# Minibinder designs against a YwqK family antitoxin

A tyrosine on one of the target's strands marked the site, hydrogen bonding to residues on two different strands of the starting binder. The target was a toxin-antitoxin system YwqK family antitoxin from Planctomycetota, and the binder was a 69-residue minibinder. All structures and binding outcomes here were computed, and none was measured.

Target sequence: MDAKWLDRDRIDTEIRTVDFSTLIYDHDFGIYCCHGEPFTGVSCGRHADGKLQSIVHHAEGQITGVSVAWYPNGQIKHYSEMHSDTLHGLHMEWANDGTKSTEQRYRRGELLTA

Starting binder: MEELIRIAKENENPKAVEALRKLKPEQLNRGLTLDPDDVVQTNAWRKDGKVAWHFRQKDGGFKFLTVPD

Predicted structure:
Amino acid sequence: MDAKWLDRDRIDTEIRTVDFSTLIYDHDFGIYCCHGEPFTGVSCGRHADGKLQSIVHHAEGQITGVSVAWYPNGQIKHYSEMHSDTLHGLHMEWANDGTKSTEQRYRRGELLTA
Amino acid sequence: MEELIRIAKENENPKAVEALRKLKPEQLNRGLTLDPDDVVQTNAWRKDGKVAWHFRQKDGGFKFLTVPD
Repeated sequence: MDAKWLDRDRIDTEIRTVDFSTLIYDHDFGIYCCHGEPFTGVSCGRHADGKLQSIVHHAEGQITGVSVAWYPNGQIKHYSEMHSDTLHGLHMEWANDGTKSTEQRYRRGELLTA
Repeated sequence: MEELIRIAKENENPKAVEALRKLKPEQLNRGLTLDPDDVVQTNAWRKDGKVAWHFRQKDGGFKFLTVPD
């Protein structure tokens, strides 16, 4: 995992996002759309204080790339690598105090064991 | 499981409802830490012989699950 994802304020400064509420999920085609077209870019959610709650990378309406969430105190909550709406790569979760609770690797949605 | 089906119905997402009814409980908990009480939206799509799930949570984040179709 790139260490930059631990730094929520840096990510908020460096990555241009649209608010996730502006996306419409088209369940007939299974894609996230912006202004009626498949969305390519990064969407975000924000805590009540305006700090990043989450970001999600999209390509052609699908979730692909990095998905990250942070606790209100700024600690990373989870990190997922995605390809075509599925887990593909590293998946990590942390407790609120920064203690890592989960580290897993997926291939095309399947959990890899050992 | 019934909570996730209720949420999908409230989202007016019949494809998610249909897919949830086929999802076995043991598939839901494979490697995924998901609390149904934290889910506000369920989205599902069939791709390449698999079902891809996006569970949007109350905190605005997602939990992801992919299972065989």

Design 1. With Gly60Lys/Phe64Leu in place, the starting binder was predicted to remain the better binder. Binder Gly60 had made a backbone hydrogen bond to target Ser54, and Phe64, also on the third strand, had nestled among target Ile63, Ser67, Met82 and Leu87. The variant could not be placed reliably. Leucine may have underfilled that largely hydrophobic patch, or lysine crowded the strand.

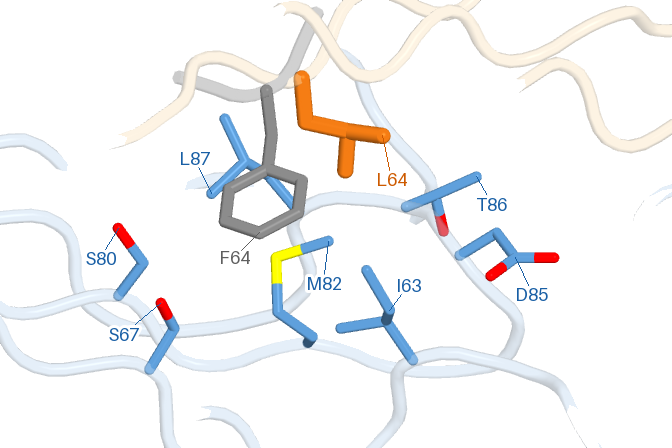
Phe64Leu is overlaid on the earlier pose, with the old side chain gray, the new one orange and target residues, including Ile63, Met82 and Leu87, blue. The close-ups each come from a single predicted structure, whose polar contacts are dashed; the text goes by what most predictions agree on, which may be fewer bonds.

Design 2. For the binder carrying Leu32Pro/Arg56Lys, predicted association was favored over the running best, and both changes were kept. Loop residue Leu32 had only grazed target Tyr106, whereas proline rested against target Leu87 and His91. Lys56 lay on target Phe20, as arginine had. The added packing may have helped, but the two changes were not tested separately.

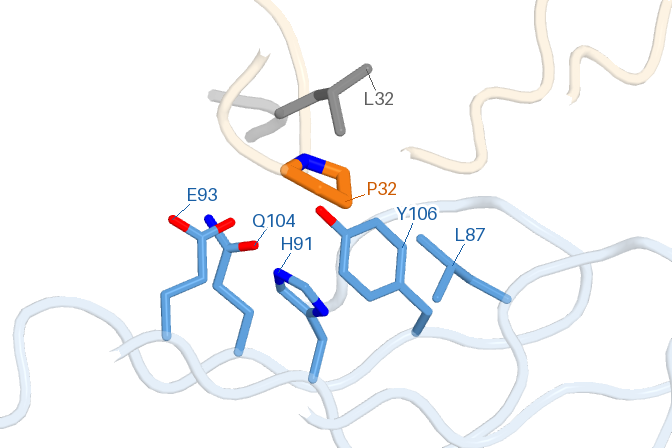
Leu32Pro is shown beside target Leu87, His91 and Tyr106.

Design 3. Ala52Val, on the binder's second strand, favored predicted binding and was carried forward. Valine, like alanine, only brushed target Asp85, though it also just reached Thr86. Elsewhere, binder Pro32 settled against target Tyr106, while binder Thr33 lost its hydrogen bonds to target Glu93. Valine's preference for strands may have mattered more than its direct contacts.

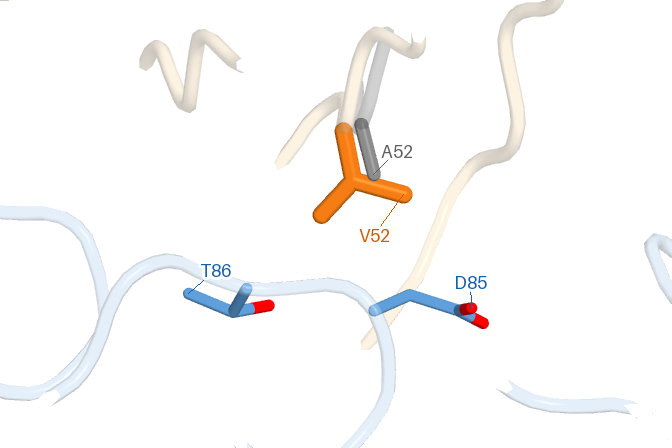
Ala52Val is shown with target Asp85 and Thr86.

Design 4. Lys63Gln yielded a binder predicted to grip the target far less firmly than the running best. Lys63, on the third strand, had formed a salt bridge with target Glu93, which neutral glutamine cannot do. No dependable pose emerged, so the lost charge pair was only a plausible cause.

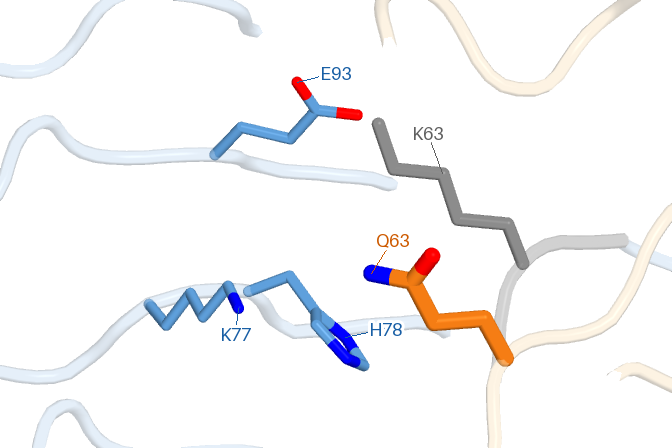
Lys63Gln is shown near target Lys77, His78 and Glu93.

Design 5. Once Arg30Met was made, the running best was outperformed in the prediction, and methionine stayed. Both side chains, on the binder's third helix, merely skimmed target Tyr106, Gly109 and Leu111. No new contact appeared to explain the gain.

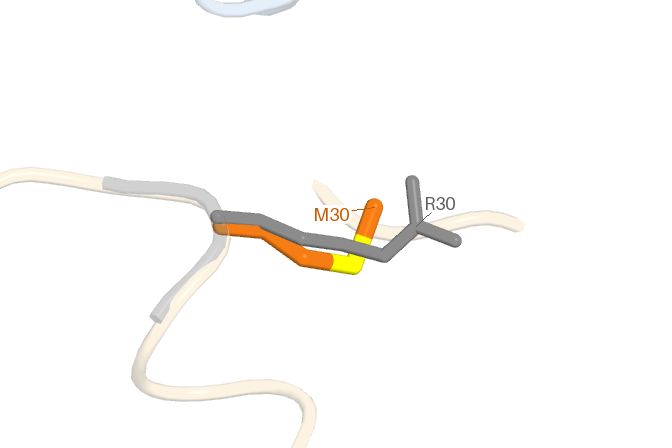
Arg30Met is shown with no target residue close enough to be drawn.

Design 6. For the updated binder carrying Lys63Gln, modelled association was disfavored relative to the running best. Glutamine hydrogen bonded to target His78 and Glu93, but the salt bridge was gone, and binder Asp59 lost contacts with target Lys77 and His78. Neutral hydrogen bonds apparently did not make up for the charge pair.

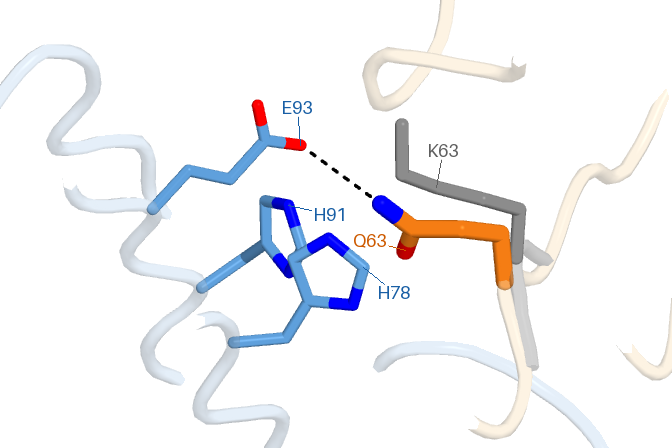
Lys63Gln is shown with target His78, His91 and Glu93.

Design 7. Trp45Lys, on the binder's first strand, favored computed binding and was adopted. Tryptophan had lain across target Asp28, Phe29 and Gly30. Lysine stayed against Gly30, hydrogen bonded to its backbone and formed a salt bridge with target Asp85. The backbone of binder Ala44 also gained a hydrogen bond to target Tyr25. A positive side chain seemed to suit this acidic neighborhood better than a broad ring.

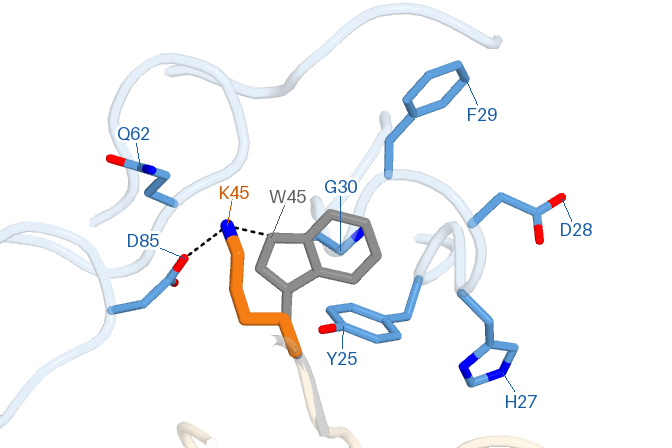
Trp45Lys is shown among target Tyr25, Asp28, Phe29, Gly30 and Asp85.

Design 8. Thr33Pro gave a binder expected to hold the target less firmly than the running best. This loop position had only glancing contact with target Glu93, and proline added a similar touch on Thr102. Farther away, binder Ala44 lost its bond to target Tyr25 and binder Phe62 came off target Tyr32, suggesting a shift in how the binder sat.

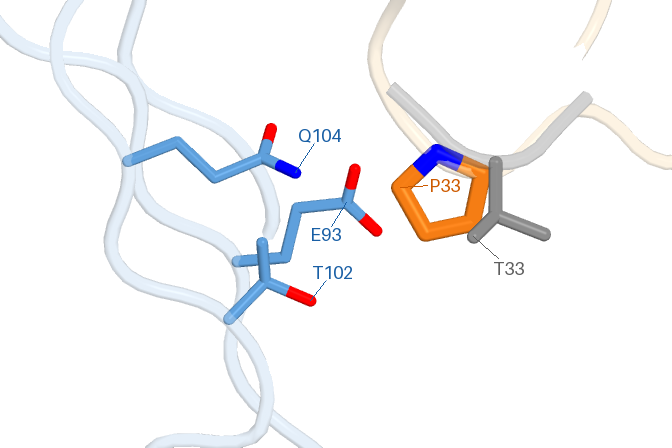
Thr33Pro is shown near target Glu93, Thr102 and Gln104.

Design 9. With Asn29Arg/Lys63Gln introduced, the running best remained the better predicted binder. Helix position 29 made no lasting target contact before or after. Gln63 traded the salt bridge with target Glu93 for a hydrogen bond, and binder Asp59 lost its salt bridge to target Lys77. Losing these charge pairs probably contributed, while the effect of Arg29 was unresolved.

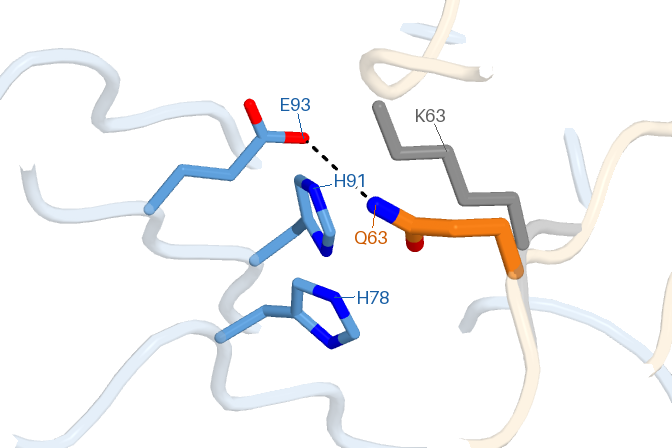
Lys63Gln is shown beside target His78, His91 and Glu93.

Design 10. For the binder carrying the reversion Met30Arg, predicted association was disfavored relative to the running best. Arginine, like methionine, stayed at the fringe near target Tyr106 and Leu111, and binder Thr33 even regained hydrogen bonds to target Glu93. The result agreed with design 5, and again the contacts did not account for it.

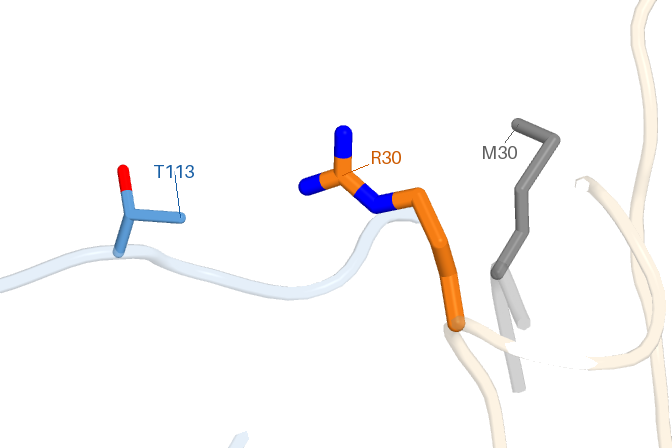
Met30Arg is shown near target Thr113, with the old binder laid onto the new pose.

Design 11. Lys50Arg/Lys63Gln, within the binding strands, disfavored modelled binding. Arg50 preserved the salt bridge to target Glu110 and added a hydrogen bond to the backbone of target Arg108. Gln63 again gave up the charge pair with target Glu93, and binder Asp59 let go of target Lys77 and His78. These losses resembled those of design 6, although Arg50 could have shared the blame.

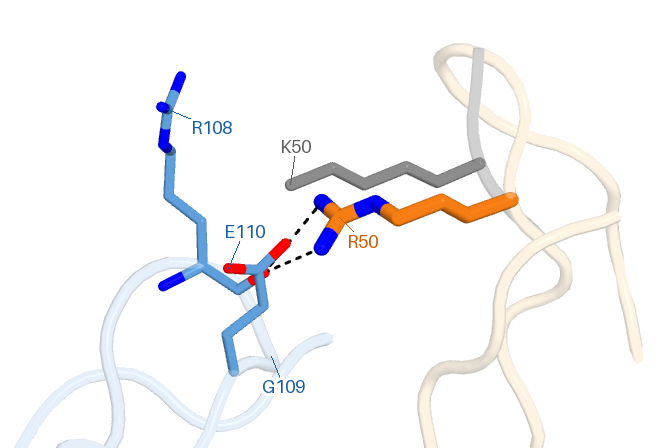
Lys50Arg is shown with target Arg108, Gly109 and Glu110.

Design 12. Ala19Leu/Thr33Pro yielded a binder predicted to grip more firmly than the running best, and both changes were retained. Position 19, on the second helix, had no consistent target contact either way, and Pro33 only skirted target Glu93, Thr102 and Gln104. Thr33Pro alone had fared worse on the same background in design 8, which pointed to Leu19, perhaps acting through packing within the binder.

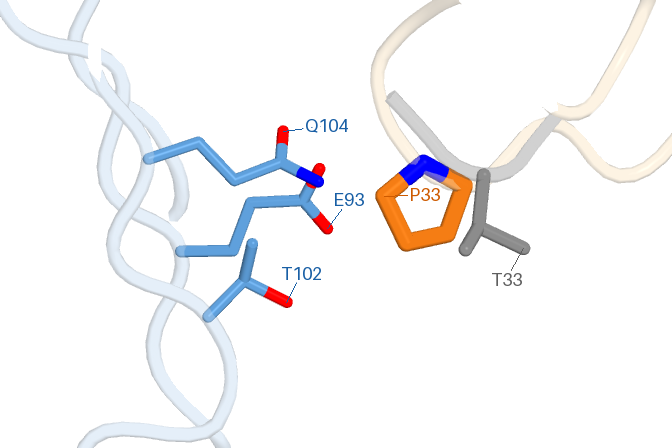
Thr33Pro is shown beside target Glu93, Thr102 and Gln104.

Design 13. When Lys63Gln went into this new background, the running best was predicted to be by far the better binder. The change removed the charge that had paired with target Glu93, and the variant found no reliable placement, as in design 4.

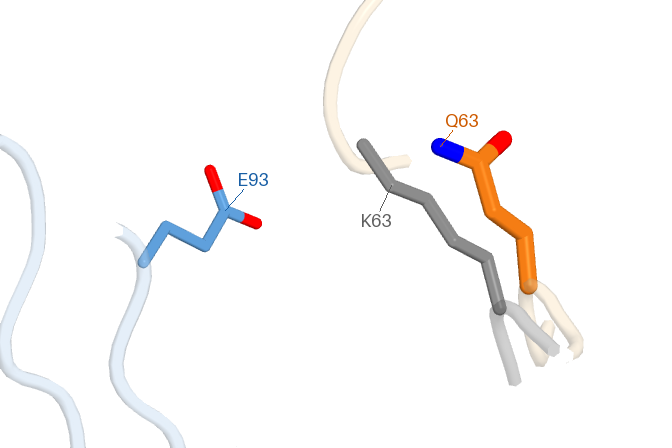
Lys63Gln is shown with target Glu93.

Design 14. For the binder carrying Lys50Arg alone, computed association was strongly disfavored. Lysine had paired with target Glu110, but arginine held no stable contact, and hydrogen bonds from binder Lys15, Ala44 and His54 also disappeared. Arginine had managed that salt bridge in design 11, so its bulkier head group may have fitted only in some backgrounds.

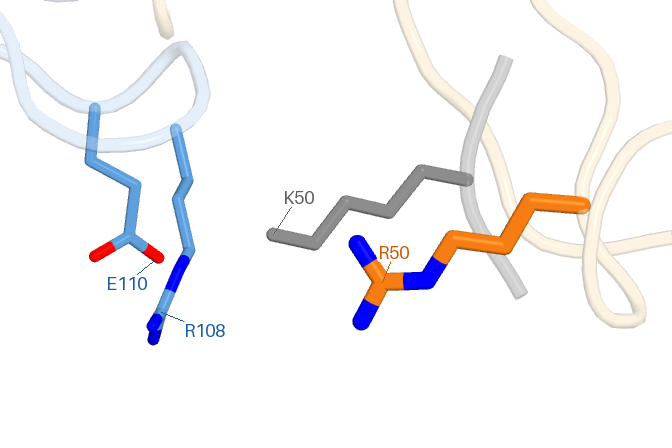
Lys50Arg is shown near target Arg108 and Glu110.

Design 15. Trp53Tyr/Lys63Gln, on the second and third strands, heavily disfavored predicted binding. Neither aromatic at position 53 engaged the target steadily, and Gln63 made no lasting contact in place of the salt bridge to target Glu93. Binder His54 and Phe64 also lost packing against target Tyr32 and Ser80, respectively. Lys63Gln alone had caused a large drop, so little could be inferred about Tyr53.

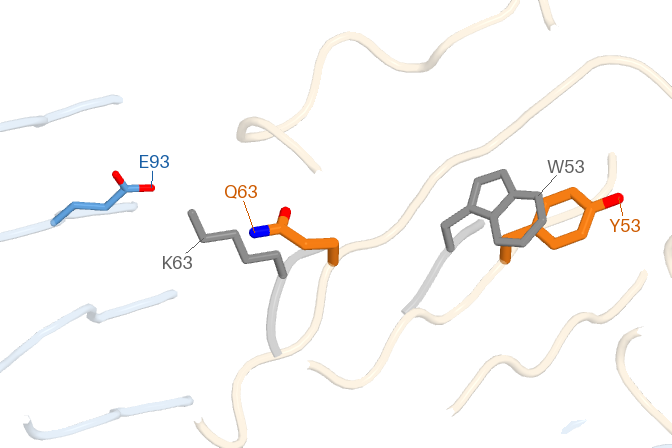
Trp53Tyr/Lys63Gln is shown with target Glu93.

Design 16. Ala44Gly/Lys45Glu produced a binder expected to grip far less firmly than the running best. Ala44 had bonded through its backbone to target Tyr25, and Lys45 had engaged target Gly30 and Asp85. The variant had no trustworthy pose. Glutamate may have been repelled by Asp85, and glycine may have loosened the strand, but neither was tested alone.

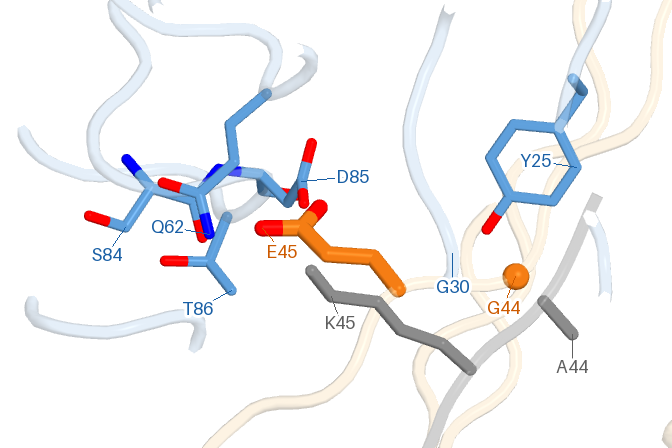
Ala44Gly/Lys45Glu is overlaid on the earlier pose near target Tyr25, Gly30 and Asp85.

The best overall was design 12, which carried Ala19Leu/Arg30Met/Leu32Pro/Thr33Pro/Trp45Lys/Ala52Val/Arg56Lys. It was predicted to bind far better than the start, with a confidently modelled interface.

Final binder: MEELIRIAKENENPKAVELLRKLKPEQLNMGPPLDPDDVVQTNAKRKDGKVVWHFKQKDGGFKFLTVPD

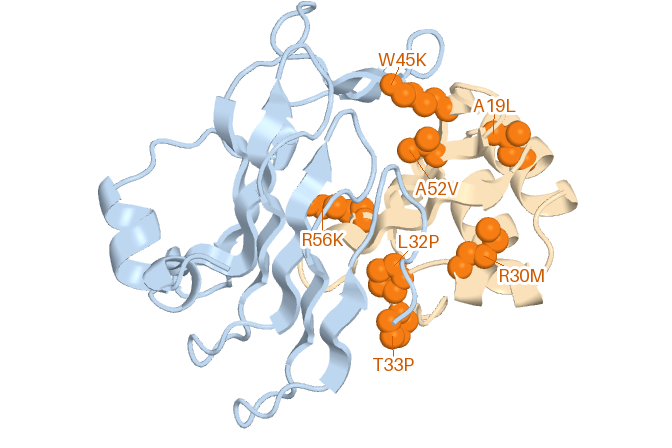
The whole final complex is shown with the target pale blue, the binder pale orange and the side chains that differ from the start as orange spheres.

Overall, the predictions favored an aromatic center on the binder's strands. Binder Phe62 lay against target Phe20, Tyr32 and Val56, binder Phe64 covered the patch around target Ile63, Met82 and Leu87, and binder Asn43 and His54 hydrogen bonded to target Tyr32. Of these, only Phe64 was varied, and never alone. The predictions also favored binder Val52 and Met30, Leu19 alongside Pro33, and Pro32 together with Lys56.

Around that center, they favored binder lysines at 45, 50 and 63, facing target Asp85, Glu110 and Glu93, while binder Asp59 paired with target Lys77. The changes to avoid, by these predictions, were glutamine at 63, arginine at 30 or 50, Pro33 without Leu19, and the pairs Gly60Lys/Phe64Leu and Ala44Gly/Lys45Glu.